The target is the molybdopterin synthase sulfur carrier subunit from Nitrosomonadales.

Target sequence: MKIEIVYFGKPRENLNISQETVDVPDESLTLTGLLAWLSLRGELWAQEMNEDRVRCAVNQEFAGLARPLNENDEIAITAHYHGCSEFWINDSRLRPIEPRFRENPCS

Starting binder sequence: SLEAEIERKEKELTRLLEDFYPKANEFIALVKQGKFDKKLAEEVISLFEKIENLINELFAVVPKGTFRYTVLEILLSDAKELFEEFKEAAQ

Folding the sequences together gives this model.
């Protein structure tokens, strides 16, 4: 399946690529699957193609990551910046997992 | 060239957004702890004004119906959402 990808913002800068045409191996891929496939290119790609760090558009319309890919789709990938309202919930539902232990300095 | 100027503005916009989001989130978190950092609030306001102005400059020259235009709409909408939350915290 042949698609075109155009990069904007942080992905464009950090990956040093503006656009490319790719032949994806699976005709049933979604945008999530595409991001996972691109992530296999290397560590920097895995960092940038993280689902939490990107917004995508398909054929000039904003698209959710569950959207299926079609032959000759044009896909834009740009940075997704996280605001408090997207991830800020009270302490009763979600908290970052942080080490709660420090090694005892007396050991 | 026009393309080079658009690319320069897009790079500047990325830099402003990377500054804006952490600072706005930090201010809101501090307010929830009962702390009001006036200098940080002023920085957040200044960054948002620059972001909005720069996106409006880009809207004036980027054709509608392009990926660039759609990306600008996404970026503005997302930044406005955080800025509204910032303003509510700053009341």
């Amino acid at each position: 399946m042949k698609i075109e990808i155009v990069y904007f913002g942080k992905p464009r800068e950090n990956l040093n690529i503006s656009q490319e045409t790719v032949d994806v191996p699976d005709e049933s891929l979604t945008l999530t699957g595409l991001l996972a496939w691109l992530s296999l290119r290397g560590e920097l790609w895995a960092q940038e193609m993280n689902e939490d760090r990107v917004r995508c558009a398909v054929n000039q319309e904003f698209a959710g990551l569950a959207r299926p890919l079609n032959e000759n789709d044009e896909i834009a990938i740009t940075a997704h910046y996280h605001g408090c309202s997207e991830f800020w919930i009270n302490d009763s539902r979600l908290r970052p997992i942080e080490p709660r232990f420090r090694e005892n300095p007396c050991s | 060239s026009l393309e080079a100027e658009i690319e320069r503005k897009e790079k500047e916009l990325t830099r402003l957004l990377e500054d804006f989001y952490p600072k706005a989130n930090e201010f809101i978190a501090l307010v929830k702890q009962g702390k009001f950092d006036k200098k940080l609030a002023e920085e957040v306001i200044s960054l948002f004004e620059k972001i909005e102005n720069l996106i409006n400059e880009l809207f004036a020259v980027v054709p509608k119906g392009t990926f660039r235009y759609t990306v600008l709409e996404i970026l503005l909408s997302d930044a406005k959402e955080l800025f509204e939350e910032f303003k509510e915290a700053a009341q």

All structures and outcomes here come from computation, not from experiment.

## Candidate 1

The sequence containing A29G + K32M + R68F is predicted to bind more loosely than the starting design. Binder Ala29 and Lys32 make no steady contact, while Arg68 rests against target Phe8, near target Arg12. Phenylalanine removes that pairing of like charges, but glycine may destabilize helix 1. No reliable bound model emerges, leaving the cause open.

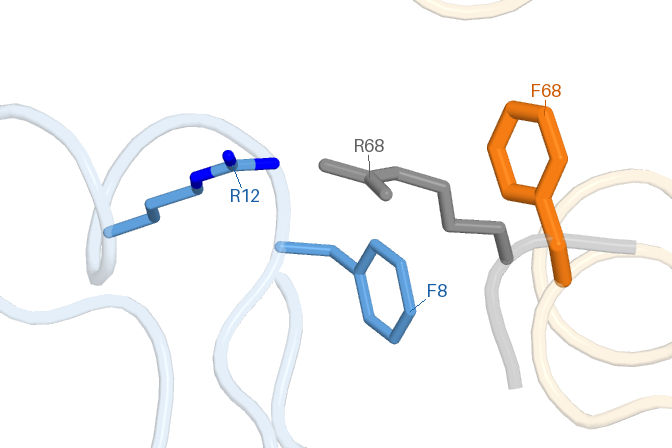
R68F beside target Phe8 and Arg12, with the old side chain gray, the new one orange and target residues blue. Here and below, any dashes link polar atoms that lie close in one sampled model; the text follows the consensus of the predictions, so the two can differ.

## Candidate 2

Where L82R is made, the predicted affinity slips. Binder Leu82 lies against target Gly83, and the arginine variant cannot be placed with confidence. In this background, a long, charged side chain may be a poor substitute for that nonpolar contact.

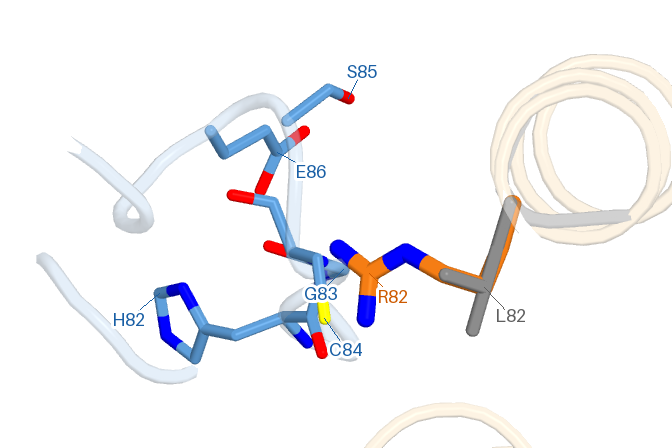
L82R overlaid on the earlier pose, beside target His82 through Glu86.

## Candidate 3

Under I28A + R68E, the modelled interface becomes weaker. Glutamate might complement target Arg12, but alanine shortens the side chain that meets target Cys84. Lost packing could outweigh the better charge match, although the new contacts are uncertain.

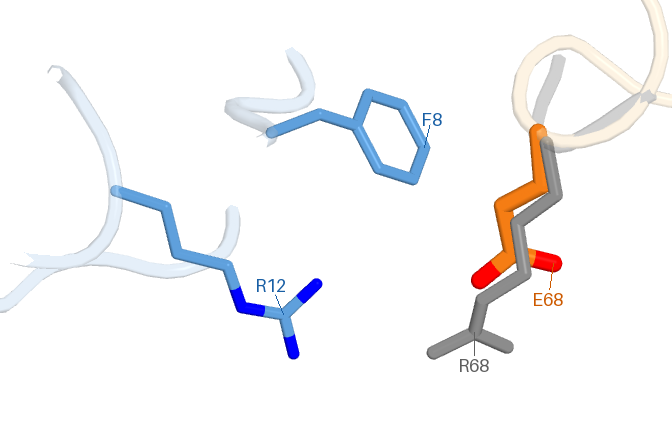
R68E overlaid on the earlier pose, near target Phe8 and Arg12.

## Candidate 4

Computationally, the binder carrying T70Y binds very unfavorably compared with the running best. Binder Thr70 hydrogen-bonds to the backbone of target Gln60. Tyrosine holds its hydroxyl much farther out on a bulky ring, which may explain why no convincing complex forms.

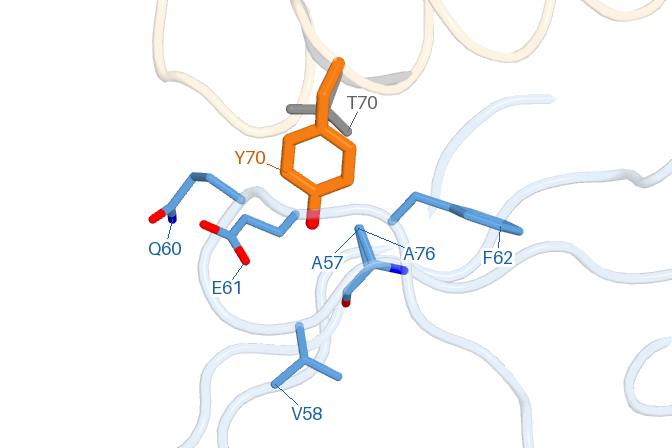
T70Y overlaid on the earlier pose, near target Gln60, Glu61 and Phe62.

## Candidate 5

K11R probably leaves the binder holding the target about as tightly, according to the prediction. Both side chains are positive and both lie against target Glu13, so little changes. The starting design remains the running best.

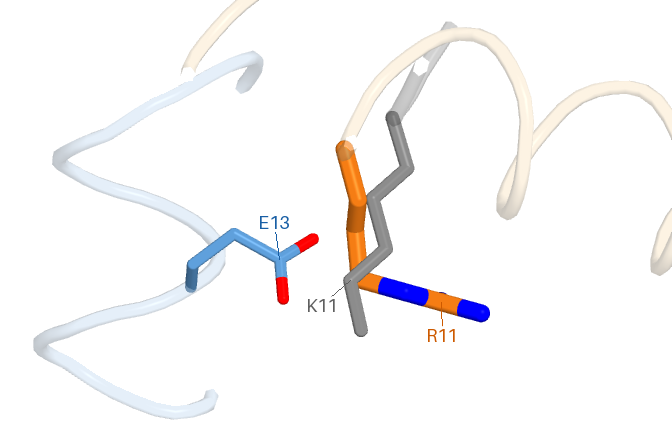
K11R beside target Glu13.

## Candidate 6

Bearing A29R + L75R, the binder is expected to bind far less strongly. Binder Leu75 contacts target Tyr81, whereas Ala29 has no steady partner. Burying a charge at position 75 is a plausible cost, but the edits are not separated and the bound arrangement is unresolved.

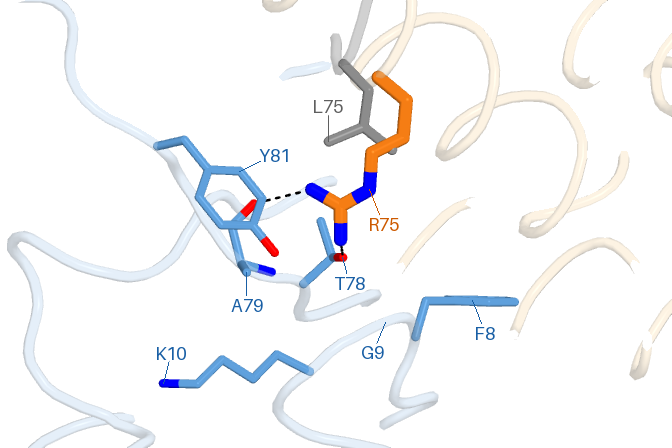
L75R near target Phe8, Thr78 and Tyr81.

## Candidate 7

The sequence containing L17M + R68Y + E85S is predicted to bind more loosely. The original side chains meet target Tyr81, Phe8 and Ser85, respectively. Binder Glu85 also hydrogen-bonds to the backbone of target Ser85, which a short serine may not reach, though no dependable model confirms this.

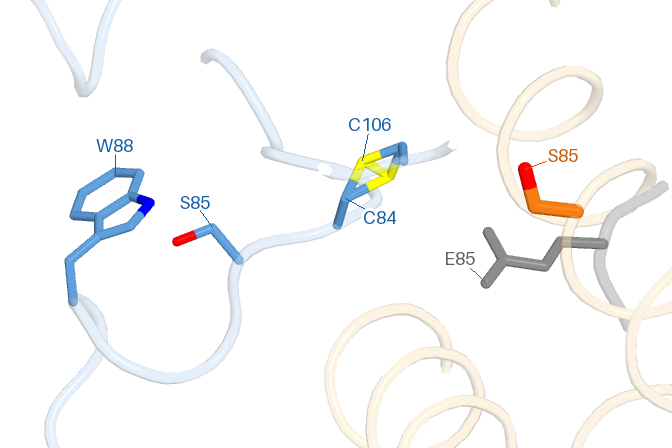
E85S near target Cys84, Ser85 and Trp88.

## Candidate 8

Where E10T + I74Q is made, the computed affinity falls. Binder Glu10 only grazes the target, while Ile74 sits against target Arg55 and Phe62. The variant's placement is uncertain, but polar glutamine may suit that partly aromatic surface less well.

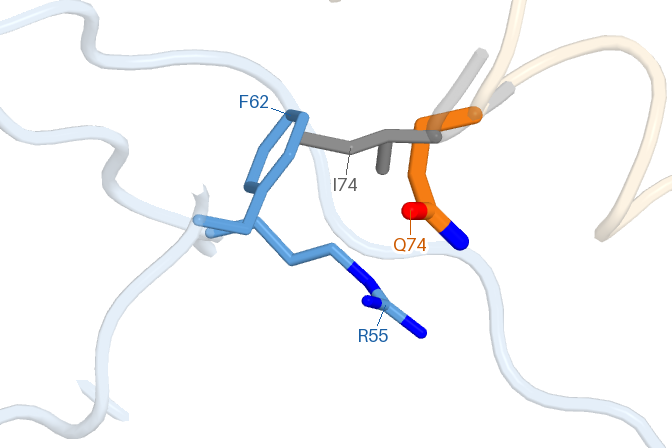
I74Q beside target Arg55 and Phe62.

## Candidate 9

Under P22A + L75H + L82R, the modelled interface becomes far stronger. Binder His75 exchanges leucine's contact with target Tyr81 for packing and a hydrogen bond with target Thr78. Binder position 22 makes no steady contact before or after, but removing proline may regularize helix 1. Binder Arg82 only brushes target His82 and Gly83, and binder Tyr21 loses its contact with target His82.

Since L82R alone is unfavorable, the gain likely involves one or both of the other edits. All three carry forward in the new running best.

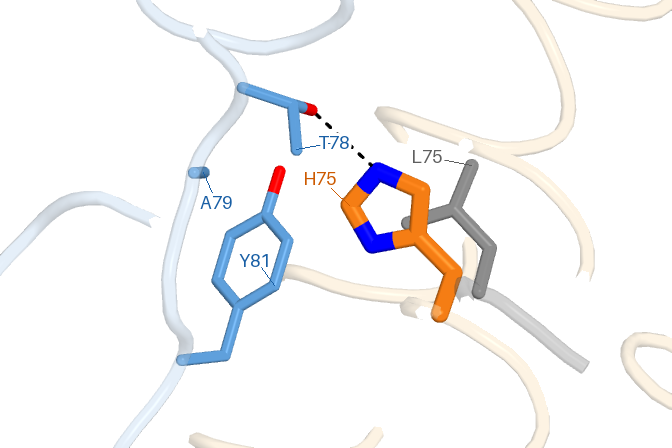
L75H beside target Thr78, Ala79 and Tyr81.

## Candidate 10

Computationally, the binder carrying L17I + R68L binds unfavorably compared with the running best. The two positions still meet target Tyr81 and Phe8, but the binder shifts, and its Glu10 gains a salt bridge to target Arg12. These contacts do not explain the decline.

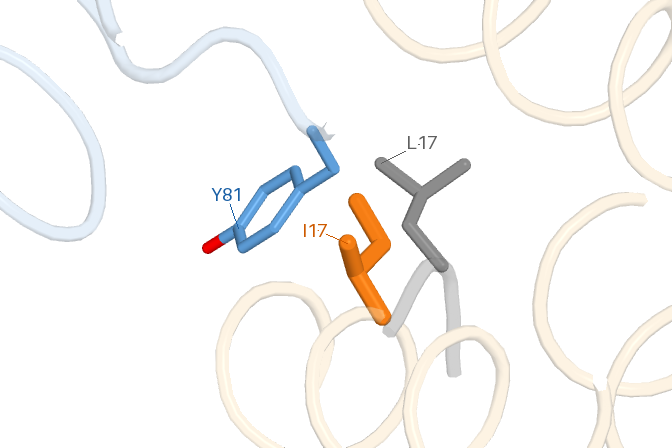
L17I beside target Tyr81.

## Candidate 11

K11I + V71L probably leaves the binder attached far less tightly, by the model's estimate. Position 11 still skims target Glu13, and Leu71 retains valine's partners, target Phe8 and Thr78. The binder moves, however, bringing its Tyr21 and Arg82 against target His82. The larger leucine may displace a closely fitted helix.

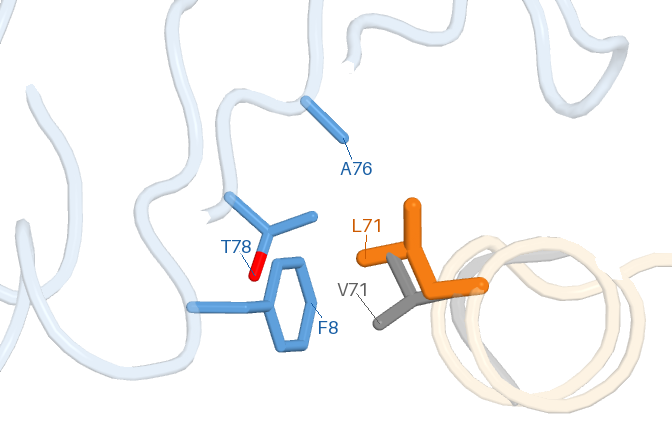
V71L near target Phe8, Ala76 and Thr78.

## Candidate 12

Bearing T66S + R68W + D78E, the binder is expected to bind much less strongly. Binder Thr66 scarcely reaches target Gln60, Arg68 contacts target Phe8, and Asp78 forms a salt bridge with target Arg55. Tryptophan's bulk or glutamate's extra length could spoil the fit, but the new geometry is unreliable.

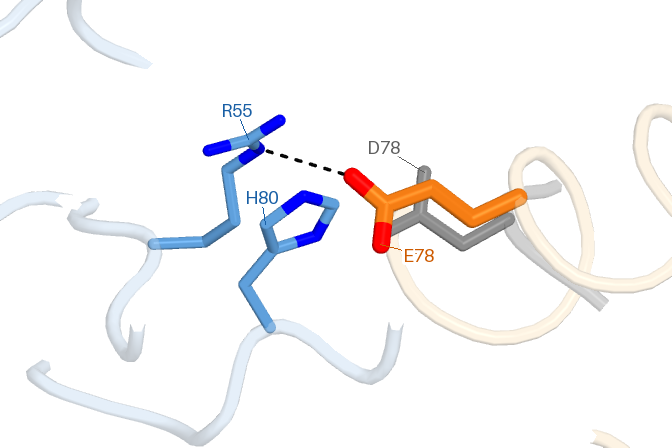
D78E beside target Arg55 and His80.

## Candidate 13

The sequence containing D78N is predicted to bind far more loosely, with no well-defined complex. Asparagine keeps roughly the shape of binder Asp78 but lacks its charge. This single edit therefore suggests that attraction to target Arg55 matters greatly in the running best.

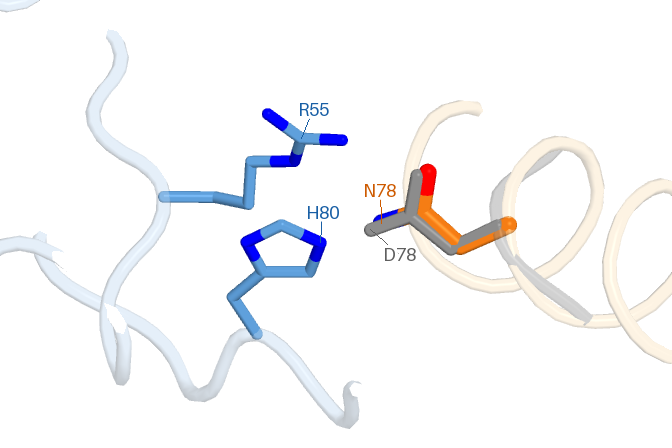
D78N overlaid on the earlier pose, beside target Arg55 and His80.

## Candidate 14

Where E18Y + D78E is made, the predicted affinity drops sharply. The edits replace binder residues that meet target Tyr81 and Arg55, and the new contacts cannot be assigned. Both candidates containing D78E fare badly, hinting that length matters alongside charge, although neither isolates it.

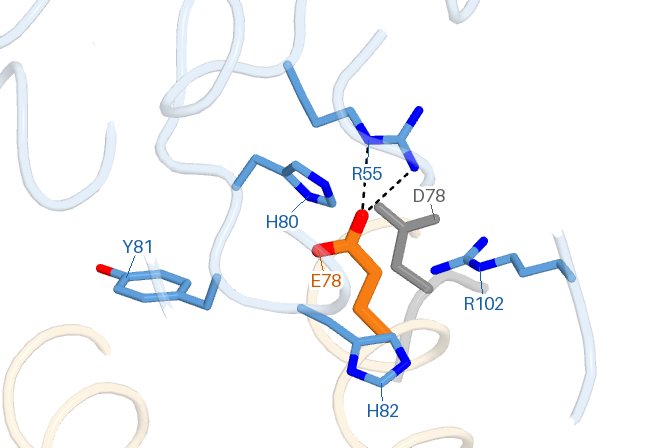
D78E near target Arg55, His80 and Tyr81.

## Candidate 15

Under L17I + N25L + F67Y, the modelled interface becomes far weaker. Leucine cannot reproduce the hydrogen bond from binder Asn25 to the backbone of target Gly83. Isoleucine changes the shape facing target Tyr81, and tyrosine adds a hydroxyl near target Phe8 and Glu74. Without a trustworthy structure, any of these could be responsible.

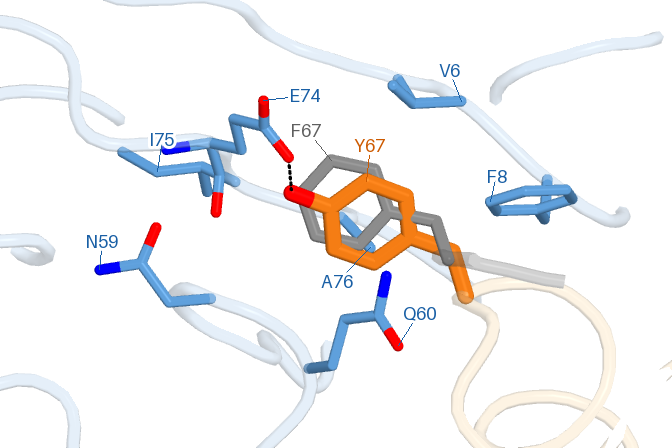
F67Y near target Val6, Phe8 and Glu74.

## Candidate 16

Computationally, the binder carrying Y21H + E26K binds favorably compared with the running best. Binder His21 keeps the contact with target Tyr81 using a smaller ring, and position 26 still has no steady partner. Elsewhere, binder Thr14 now meets target Lys10, and binder Arg82 hydrogen-bonds to the backbone of target Tyr81. The benefit may thus be indirect, and both edits carry forward.

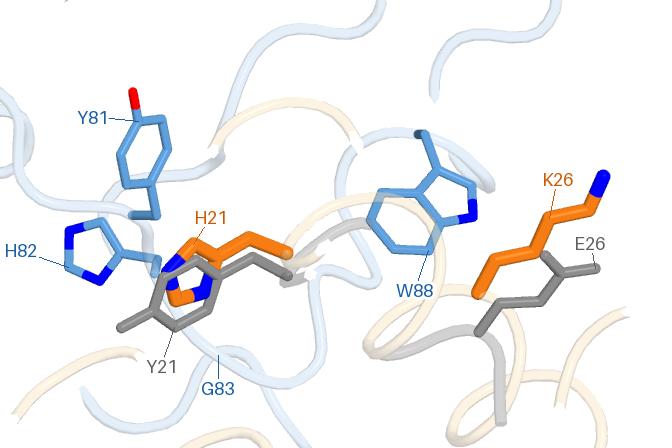
Y21H + E26K with target Tyr81, His82, Gly83 and Trp88.

## Candidate 17

F67S probably leaves the binder gripping the target more tightly, the prediction indicates. Binder Phe67 covers a broad patch including target Val6, Phe8, Gln60, Glu74 and Ala76. Serine gives up most of this, but still touches target Phe8 and hydrogen-bonds to target Glu74. A hydroxyl may suit that carboxylate better than a nonpolar ring does. The edit joins the running best.

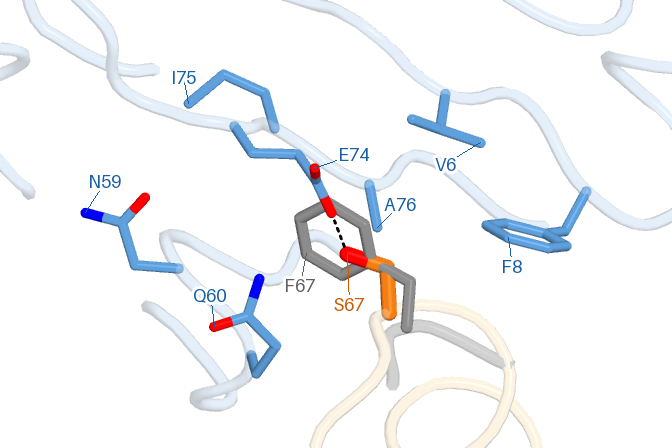
F67S near target Val6, Phe8 and Glu74.

## Candidate 18

Bearing K32I + I74W, the binder binds with essentially unchanged predicted strength. Ile32 settles against target Trp88, which lysine only grazes, and Trp74 adds target Thr78 and His80 to isoleucine's partners. Binder Glu10 gains a salt bridge to target Arg12, and binder Thr70 reaches target Phe62. However, binder Glu18 leaves target Tyr81, and binder Asp78 loses its bridge to target Arg55. Gains and losses appear to cancel, and neither edit is kept.

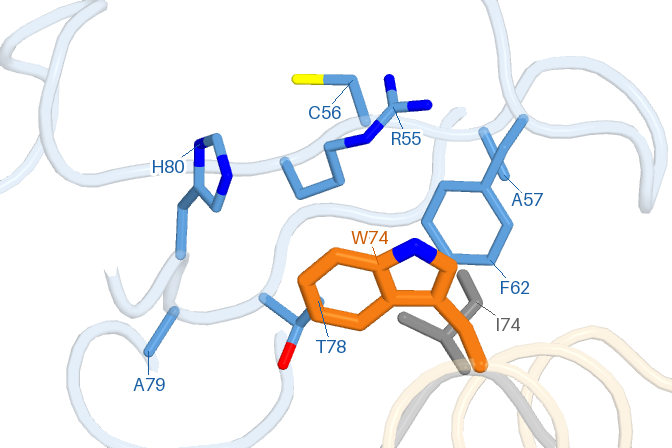
I74W near target Arg55, Phe62, Thr78 and His80.

## What the predictions favor

The overall best is candidate 17, which carries Y21H + P22A + E26K + F67S + L75H + L82R and is predicted to bind far more strongly than the starting design.

Final binder sequence: SLEAEIERKEKELTRLLEDFHAKANKFIALVKQGKFDKKLAEEVISLFEKIENLINELFAVVPKGTSRYTVLEIHLSDAKERFEEFKEAAQ

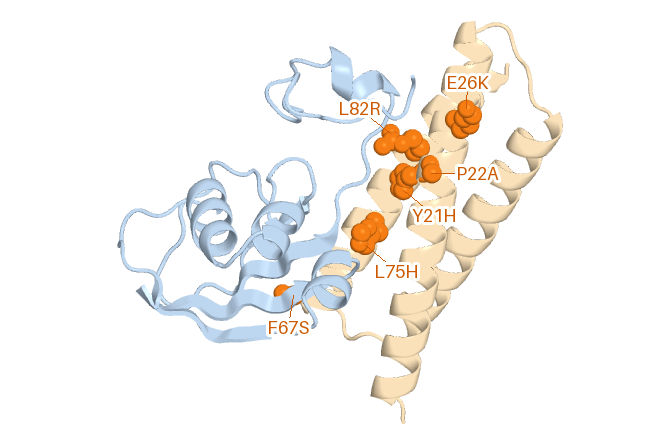
The final complex, with the target pale blue, the binder pale orange and side chains that differ from the start as orange spheres.

Along binder helix 3, the predictions favor well-matched polar groups: Ser67 for target Glu74, Thr70 for the backbone of target Gln60, His75 for target Thr78, and the short, negative Asp78 for target Arg55. Between them, nonpolar binder Val71 and Ile74 cover target Phe8 and Phe62. Binder Arg82 and Glu85 add hydrogen bonds, although Arg82 succeeds only alongside other edits.

On helix 1, binder Leu17, Glu18 and the small ring of His21 gather around target Tyr81, with Glu18 also pairing with target Lys10. The amide of binder Asn25 bonds to the target backbone, and nonpolar binder Ile28 meets target Cys84.

The predictions most clearly disfavor a bulky ring at binder position 70 and loss of charge at 78. Combined edits suggest, less certainly, avoiding longer side chains at 71 and 78, arginine at 75, and replacement of binder Arg68, despite its positive neighbor on the target. Overall, they favor side chains of suitable length and polarity over those that simply touch more of the target.